# A nanobody against a Pseudomonas phage tail assembly protein

The starting design is a nanobody that sits against a mostly helical surface of a Pseudomonas phage tail assembly protein. Every structure and binding effect described here is computed, not measured.

Target sequence: MNQATVKKVPAWLSLSALAAVVTLTRPSNANGVLVETFTLRAPVVREVRAADKASNGDEEQRELMLFAGLAEVGVKDLEGLKLTDYRRVQAAYSHLVPETDYTNEMPSWLSVTTDQAVVTLSCPSEINGVSVDTLALRSPTVGDVRAANRDAAGDAEQRELVLFASLAGAPIADLEGLKLVDFNRLQAGYFRMDQDDGI

Starting nanobody: QLQLVESGGGLVQPGGSLRLSCEASGFTDGIVAMGWYRQAPGKQRELVAFIAPFGNKFYADSVKGRFTISRDNAKNTVYLQMNSLRPEDTAIYYCAAQAELDDGLKTYWGKGTPVTVSS

A model of the two together, with the target as the first chain:
Amino acid sequence: MNQATVKKVPAWLSLSALAAVVTLTRPSNANGVLVETFTLRAPVVREVRAADKASNGDEEQRELMLFAGLAEVGVKDLEGLKLTDYRRVQAAYSHLVPETDYTNEMPSWLSVTTDQAVVTLSCPSEINGVSVDTLALRSPTVGDVRAANRDAAGDAEQRELVLFASLAGAPIADLEGLKLVDFNRLQAGYFRMDQDDGI
Amino acid sequence: QLQLVESGGGLVQPGGSLRLSCEASGFTDGIVAMGWYRQAPGKQRELVAFIAPFGNKFYADSVKGRFTISRDNAKNTVYLQMNSLRPEDTAIYYCAAQAELDDGLKTYWGKGTPVTVSS
């Protein structure tokens, strides 16, 4: 317990559930001003989707556009960072959106049965006008899958939003407002719920 | 017809690098996630890395920091950059796609590409 599960936060990083403050190794331009820190917000799904669309599949451009939005700077401001400082920004993002570990036993935030997956959210979110700290996805039917395929027109992100909205009984806009870490928890629940094909 | 075609495997010395790619065809718009599994002789197939929509990536502990997964959504293609290769990375590497077609979520497998890391 004391040794294995807690990652030490570097001295140059101040982390909360909502933001990461990165201390730079040297001042850098941001919006025409020299700054000694960059602050990244924790992303919501809507922000990630916007970066995906704007970058047209270019993963490097996607990252720059996403980080620029989260830090409220220009892409050129990020391109002007010392490489070591850009790596600090990348590390900060990884702390805000940790990887989902599929090799562990059931995570503490996930409960899965054959009928549903129930996810504990990392922070409360508004779903159907109510602040909730859990969200459930019911098991999909063939009809759910067909409807999502029809509505998405080849957009895999849209397909997943349509499907999860139906399974959660929530509007797509509410799922778009989730923190990305929480949407990733829903994804994990969905994949584990339908385990005949296993990850 | 549904296909996953891997390329980029081969023989490499320890410390070397390889880049695997996998192109999916025939899935139309149903692919949810793509990734890589590997199977060493006499061992069970294990997950190496995968990538899902919204940039959700996962790596097995044994490859973290050495392998990088990426995706080209326009081409339904997934890549695995393998750096600092070790003899224990020797395996057949299989591309996998999870796809939700009209009959539900299923995993589809490529034929595999062998990777040999030998001194």

Numbering is sequential along each chain, not by an antibody scheme. In the binder's CDR2, Phe54 lies among target Val45, Val48, Leu161 and Phe183, while Asn56 hydrogen-bonds to target Gln187. CDR1 sets Val32 against target Phe191, and Glu100 in CDR3 forms a salt bridge with target Arg159.

## CDR2 and its neighbouring loops

The first variant is Phe54→Tyr + Asn56→Gln. Phe54 occupies its largely hydrophobic pocket, and Asn56 touches target Asn184 as well as Gln187. What the pair produces is weaker predicted binding, with no dependable model of the complex. The added hydroxyl may suit the pocket poorly, or the longer amide may overshoot its partner.

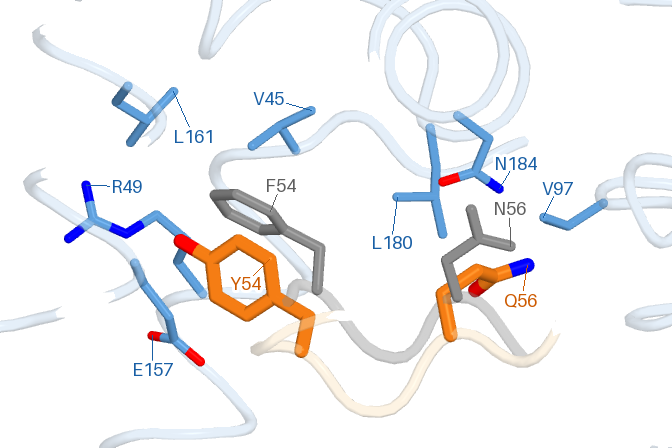
Phe54→Tyr + Asn56→Gln, with old side chains gray, new ones orange and target residues blue, including Val45, Leu161 and Asn184. The close-ups each come from a single predicted structure, whose polar contacts are dashed; the text goes by what most predictions agree on, which may be fewer bonds.

Phe54→Asn + Glu100→Asp + Leu101→Val alters the pocket residue, the partner of target Arg159, and a leucine that grazes target Val145 and Asn149. With these mutations, the binder is predicted to bind less tightly. Its placement is uncertain. Losing the aromatic ring is a plausible cause, though the mutations cannot be separated.

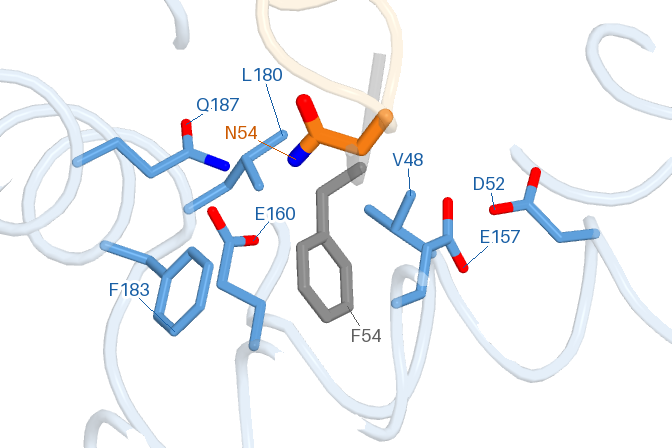
Phe54→Asn among target Val48, Glu157 and Phe183.

Val32 rests on target Phe191, and Asn56 bonds to target Gln187. Swap in Val32→Gln + Asn56→Glu and the nanobody ends up a weaker binder in the prediction. No reliable pose emerges, but either a polar group against the target's ring or a charge replacing the neutral amide could be costly.

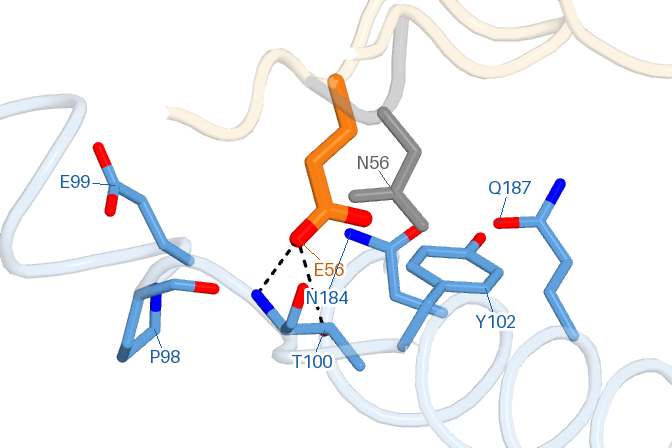
Asn56→Glu near target Tyr102, Asn184 and Gln187.

Asn56→Ser changes only the residue beside target Asn184 and Gln187. It weakens predicted binding and leaves the pose unresolved. Serine may be too short to replace the amide's bond, and a need for asparagine's particular reach would also fit the glutamine and glutamate variants.

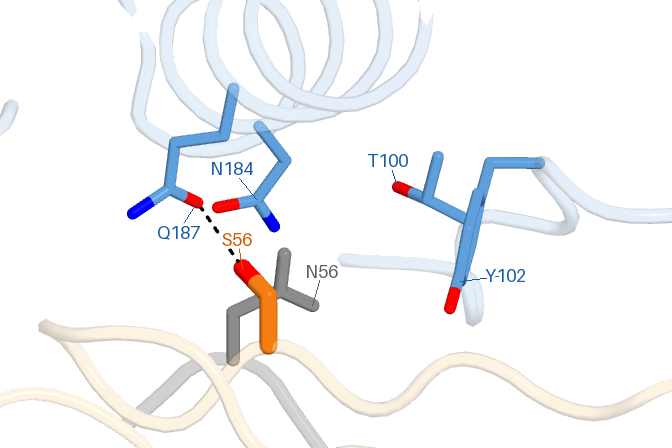
Asn56→Ser beside target Asn184 and Gln187.

Phe58→Pro replaces a ring that lies against target Thr100 and Tyr102. The result is weaker computed binding, again without a trustworthy pose. Proline probably covers less of this target loop and may distort the binder's backbone.

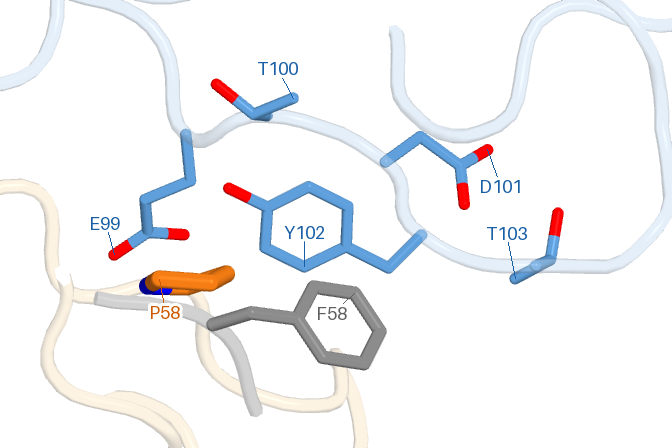
Phe58→Pro beside target residues Glu99 to Thr103.

Phe50→Glu replaces a ring that only brushes target Phe191. With it, the modelled binder appears to bind more tightly, and it succeeds the starting design as the running best. Glu50 makes only slight contact with target Tyr102, while binder Asp102 gains a salt bridge to target Arg146. The local contacts do not explain the gain.

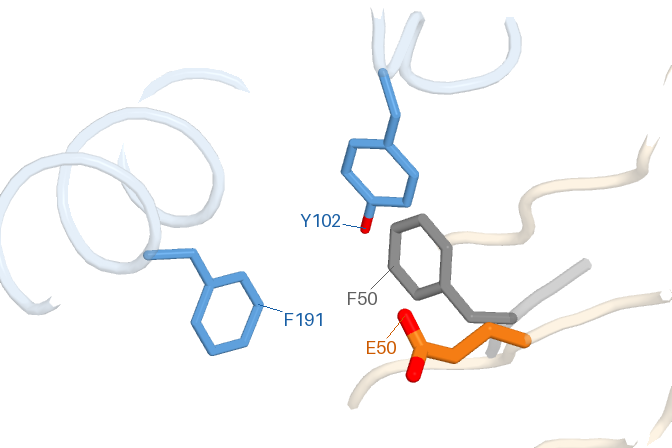
Phe50→Glu with target Tyr102 and Phe191.

## CDR1 and the flank of CDR2

Binder Gly30 scarcely reaches target Asn149. Swap in Gly30→Arg and the nanobody becomes a stronger predicted binder, so the mutation is kept. Arg30 lies against that asparagine, and binder Asp29 gains contacts with target Ala152 and Gly154. The side chain may add buried surface, and replacing glycine may steady the loop.

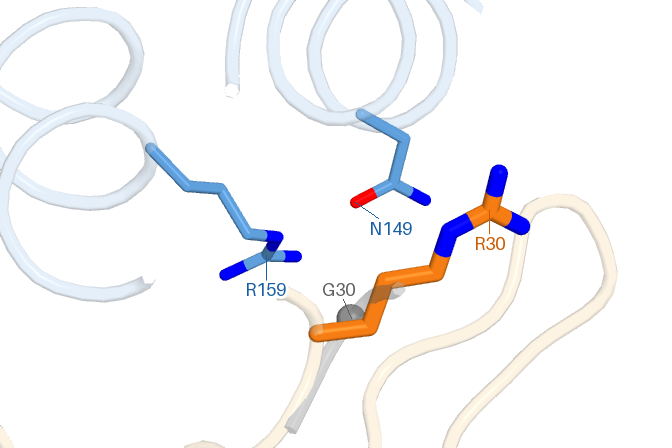
Gly30→Arg near target Asn149 and Arg159.

Arg30→Ser + Phe58→Gly trims side chains that now touch target Asn149 and Asp101, respectively. The pair greatly weakens predicted binding. Both new residues make only glancing contact, and binder Pro53 loses its backbone hydrogen bond to target Gln187. Lost packing is the likely cause, with each position's share unknown.

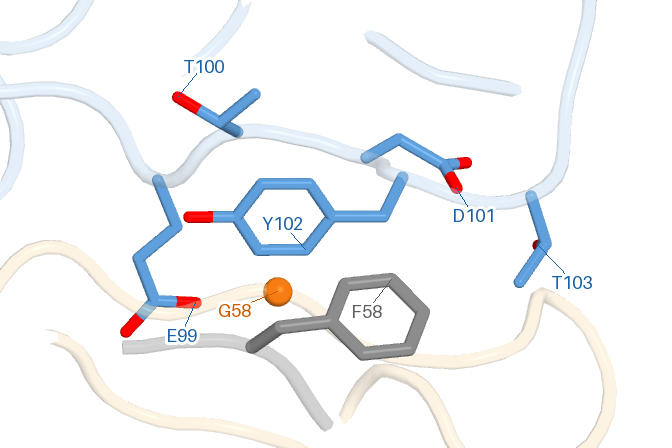
Phe58→Gly beside target Thr100, Asp101 and Tyr102.

## The tip of CDR2

Gly55→Tyr adds a ring where the binder has no steady contact. What it produces is essentially unaltered predicted binding, and it is not kept. Tyr55 hydrogen-bonds to target Asp52 and lies along target Glu59 and Arg62, but binder Asp29 lets go of target Ala152 and Gly154. The gains and losses may cancel.

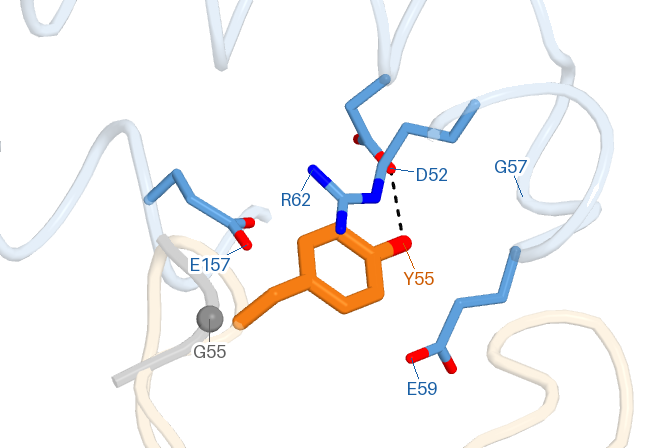
Gly55→Tyr with target Asp52, Glu59 and Arg62.

In the running best, Glu50 hydrogen-bonds to target Tyr102, and Pro53 touches target Ala156 and Glu160. With Glu50→Leu + Pro53→Leu, the binder is predicted to hold the target more tightly, and both are carried forward. Leu50 has no steady contact, whereas Leu53 keeps proline's partners and adds target Glu157, to which binder Phe54 gains a backbone hydrogen bond. A closer fit at the loop tip is plausible, although neither mutation is tested alone.

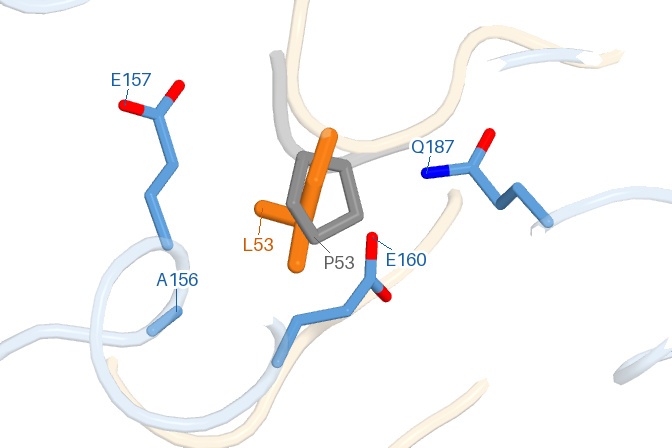
Pro53→Leu among target Ala156, Glu157, Glu160 and Gln187.

## CDR3 and the surrounding contacts

Ala33 grazes target Phe191, Glu100 now touches target Val145 and hydrogen-bonds to target Tyr190, and Leu105 covers target Tyr190, Phe191 and Asp194. Swap in Ala33→Val + Glu100→Gly + Leu105→Ile and the binder ends up weaker by prediction. Val33 reaches target Phe191 as binder Ala52 loses it, and Ile105 keeps leucine's partners. Gly100 offers only a backbone bond to target Arg159, so the missing side chain may contribute to the loss.

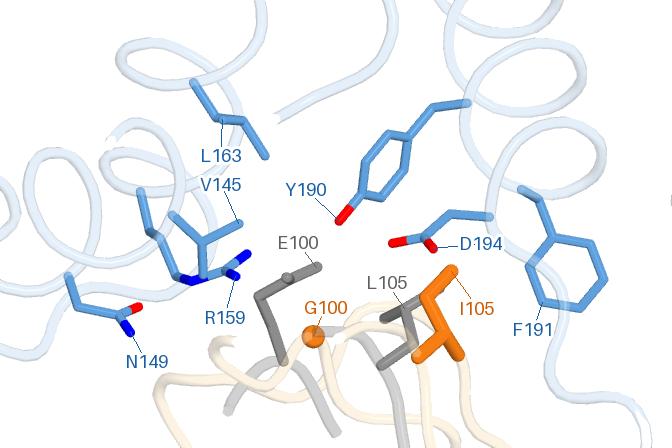
Leu105→Ile and Glu100→Gly near target Val145, Arg159, Tyr190 and Phe191.

Gln98→Thr shortens a residue in marginal contact with target Phe191. It leaves computed binding about unchanged and is not retained. Thr98 makes no lasting contact, which suggests there is little to lose here.

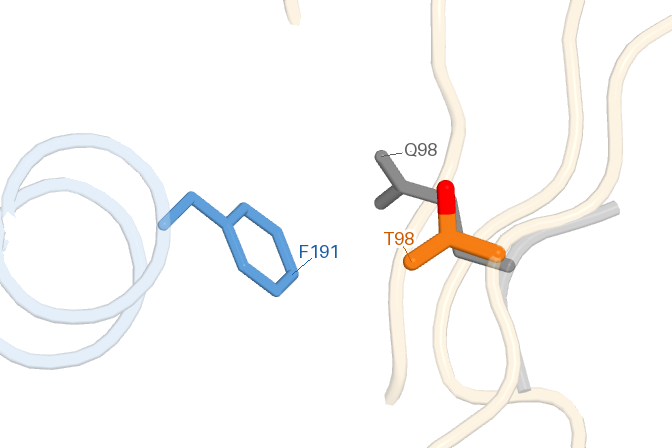
Gln98→Thr near target Phe191.

Leu50→Phe + Gly55→Tyr + Glu100→Gln changes two residues without steady contacts, plus the glutamate bonded to target Tyr190. The combination produces tighter predicted binding and becomes the running best. Phe50 meets target Tyr102, Tyr55 again engages target Asp52, Glu59 and Arg62, and binder Lys57 gains a salt bridge to target Glu59. Gln100 keeps the bond to target Tyr190 and also rests against it. A neutral amide may be more comfortable near target Asp194, but no single mutation can take the credit, especially as Tyr55 alone makes little difference in an earlier background.

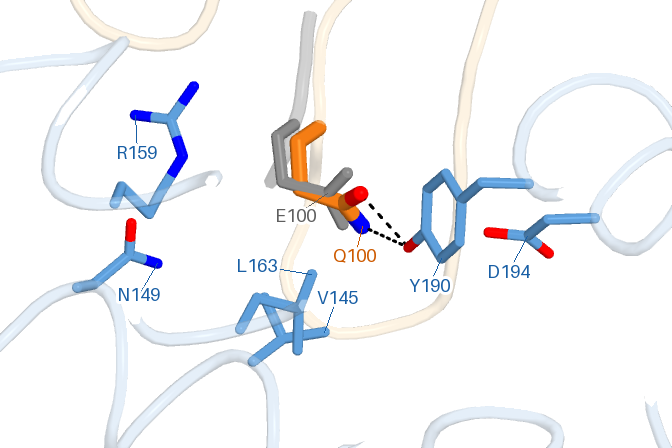
Glu100→Gln with target Val145, Tyr190 and Asp194.

Binder Asp103 just skims target Val142. With Asp103→Leu, the modelled binder appears to bind less tightly. Leu103 does settle against the valine, so the contacts do not explain the loss. This edge position may be too exposed to favor a hydrophobic side chain.

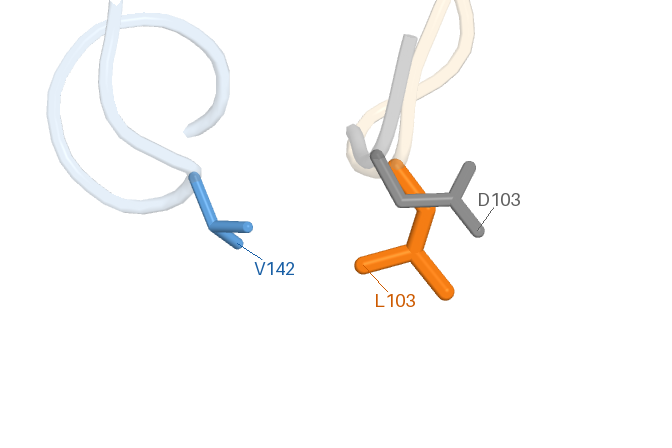
Asp103→Leu beside target Val142.

## The CDR2 aromatics and the CDR1 edge

Phe54 is now surrounded by target Val45, Arg49, Glu157, Glu160, Leu161 and Phe183. Swap in Phe54→Val and the nanobody is predicted to be a far weaker binder. Val54 reaches only target Val48 and Phe183. Hydrophobic character alone seems insufficient, and the pocket probably needs the ring's size and shape.

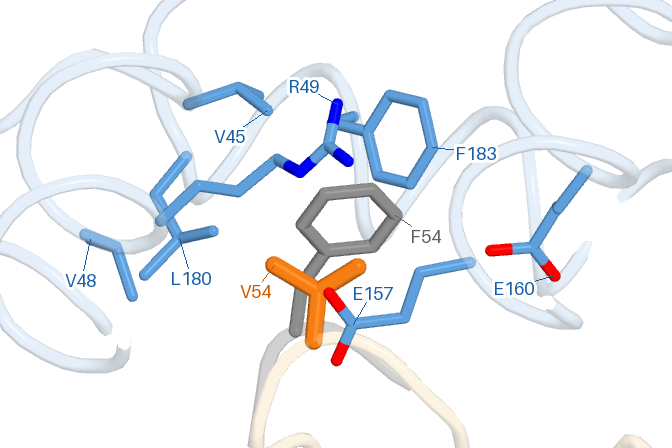
Phe54→Val among target Val45, Val48, Glu157 and Phe183.

Phe58→Trp enlarges the ring lying on target Asp101, Tyr102 and Thr103. It leaves predicted binding much the same, so Phe58 stays. Trp58 still covers target Tyr102 and Thr103, suggesting that either aromatic supplies a surface that proline and glycine lack.

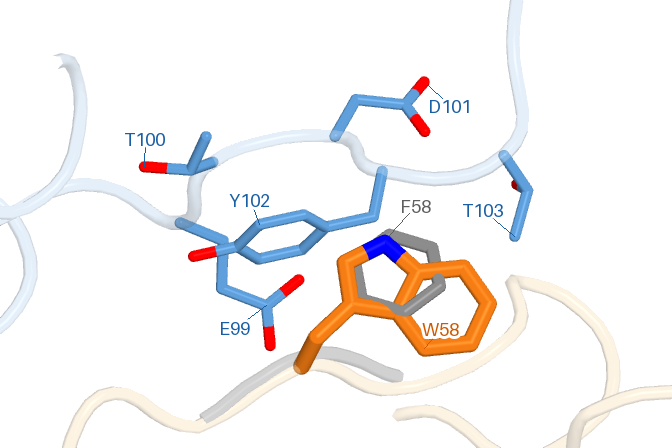
Phe58→Trp beside target Asp101, Tyr102 and Thr103.

Asp29→Pro + Tyr55→Gly replaces an aspartate touching target Gly154 and the ring against target Asp52, Glu59 and Arg62. What follows is weaker computed binding. Pro29 keeps a backbone bond to target Arg159 but leaves target Gly154, Gly55 has no steady contact, and binder Lys57 loses its salt bridge. The tyrosine may matter in this background, though proline could also strain CDR1.

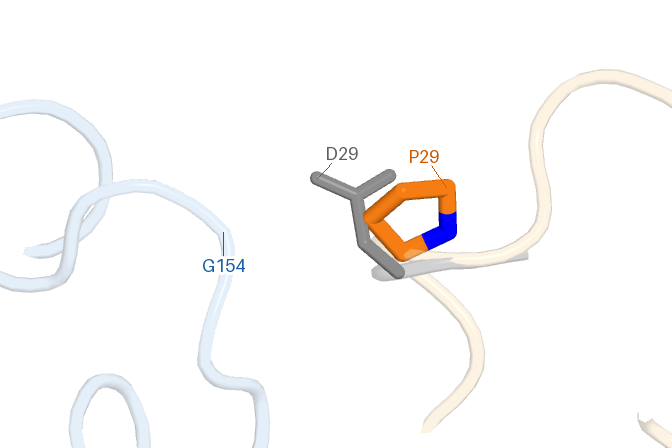
Asp29→Pro near target Gly154.

## The whole interface

The best design overall is the one produced by Leu50→Phe + Gly55→Tyr + Glu100→Gln, and its predicted binding is far better than that of the start. Position 50 has returned to phenylalanine, so the net change is Gly30→Arg + Pro53→Leu + Gly55→Tyr + Glu100→Gln.

Final nanobody: QLQLVESGGGLVQPGGSLRLSCEASGFTDRIVAMGWYRQAPGKQRELVAFIALFYNKFYADSVKGRFTISRDNAKNTVYLQMNSLRPEDTAIYYCAAQAQLDDGLKTYWGKGTPVTVSS

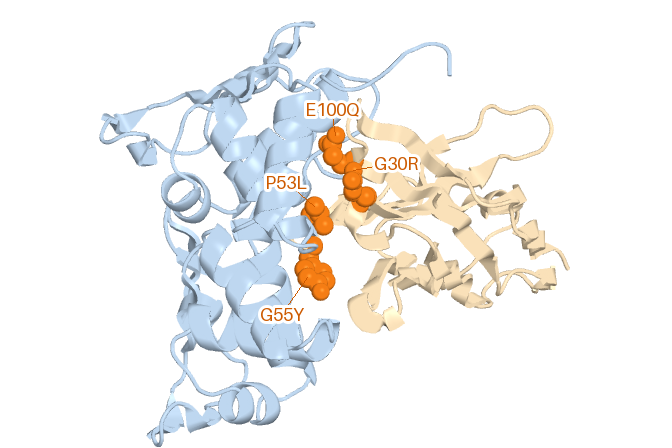
The final complex, with the target pale blue, the binder pale orange and side chains that differ from the start as orange spheres.

The predictions favor an interface centred on CDR2. Binder position 54 calls for phenylalanine in the pocket lined by target Val45, Leu161 and Phe183. Position 56 does best with asparagine's short amide beside target Gln187, and position 58 with phenylalanine or tryptophan against the loop around target Tyr102.

Around this core, the predictions prefer arginine to glycine at binder position 30. Leu53 against the helix bearing target Glu157, Tyr55 by target Asp52, and Gln100 by target Tyr190 are supported only as parts of combinations. Position 50 shows no consistent preference for one kind of side chain.

The predictions argue against shrinking the binder's Phe54, resizing Asn56, removing the aromatic ring at 58, or placing leucine at 103. Variants with a more polar residue at 54 also fare worse, though each carries other mutations. An added contact does not by itself mean tighter predicted binding, so each should be weighed against what the rest of the interface gives up.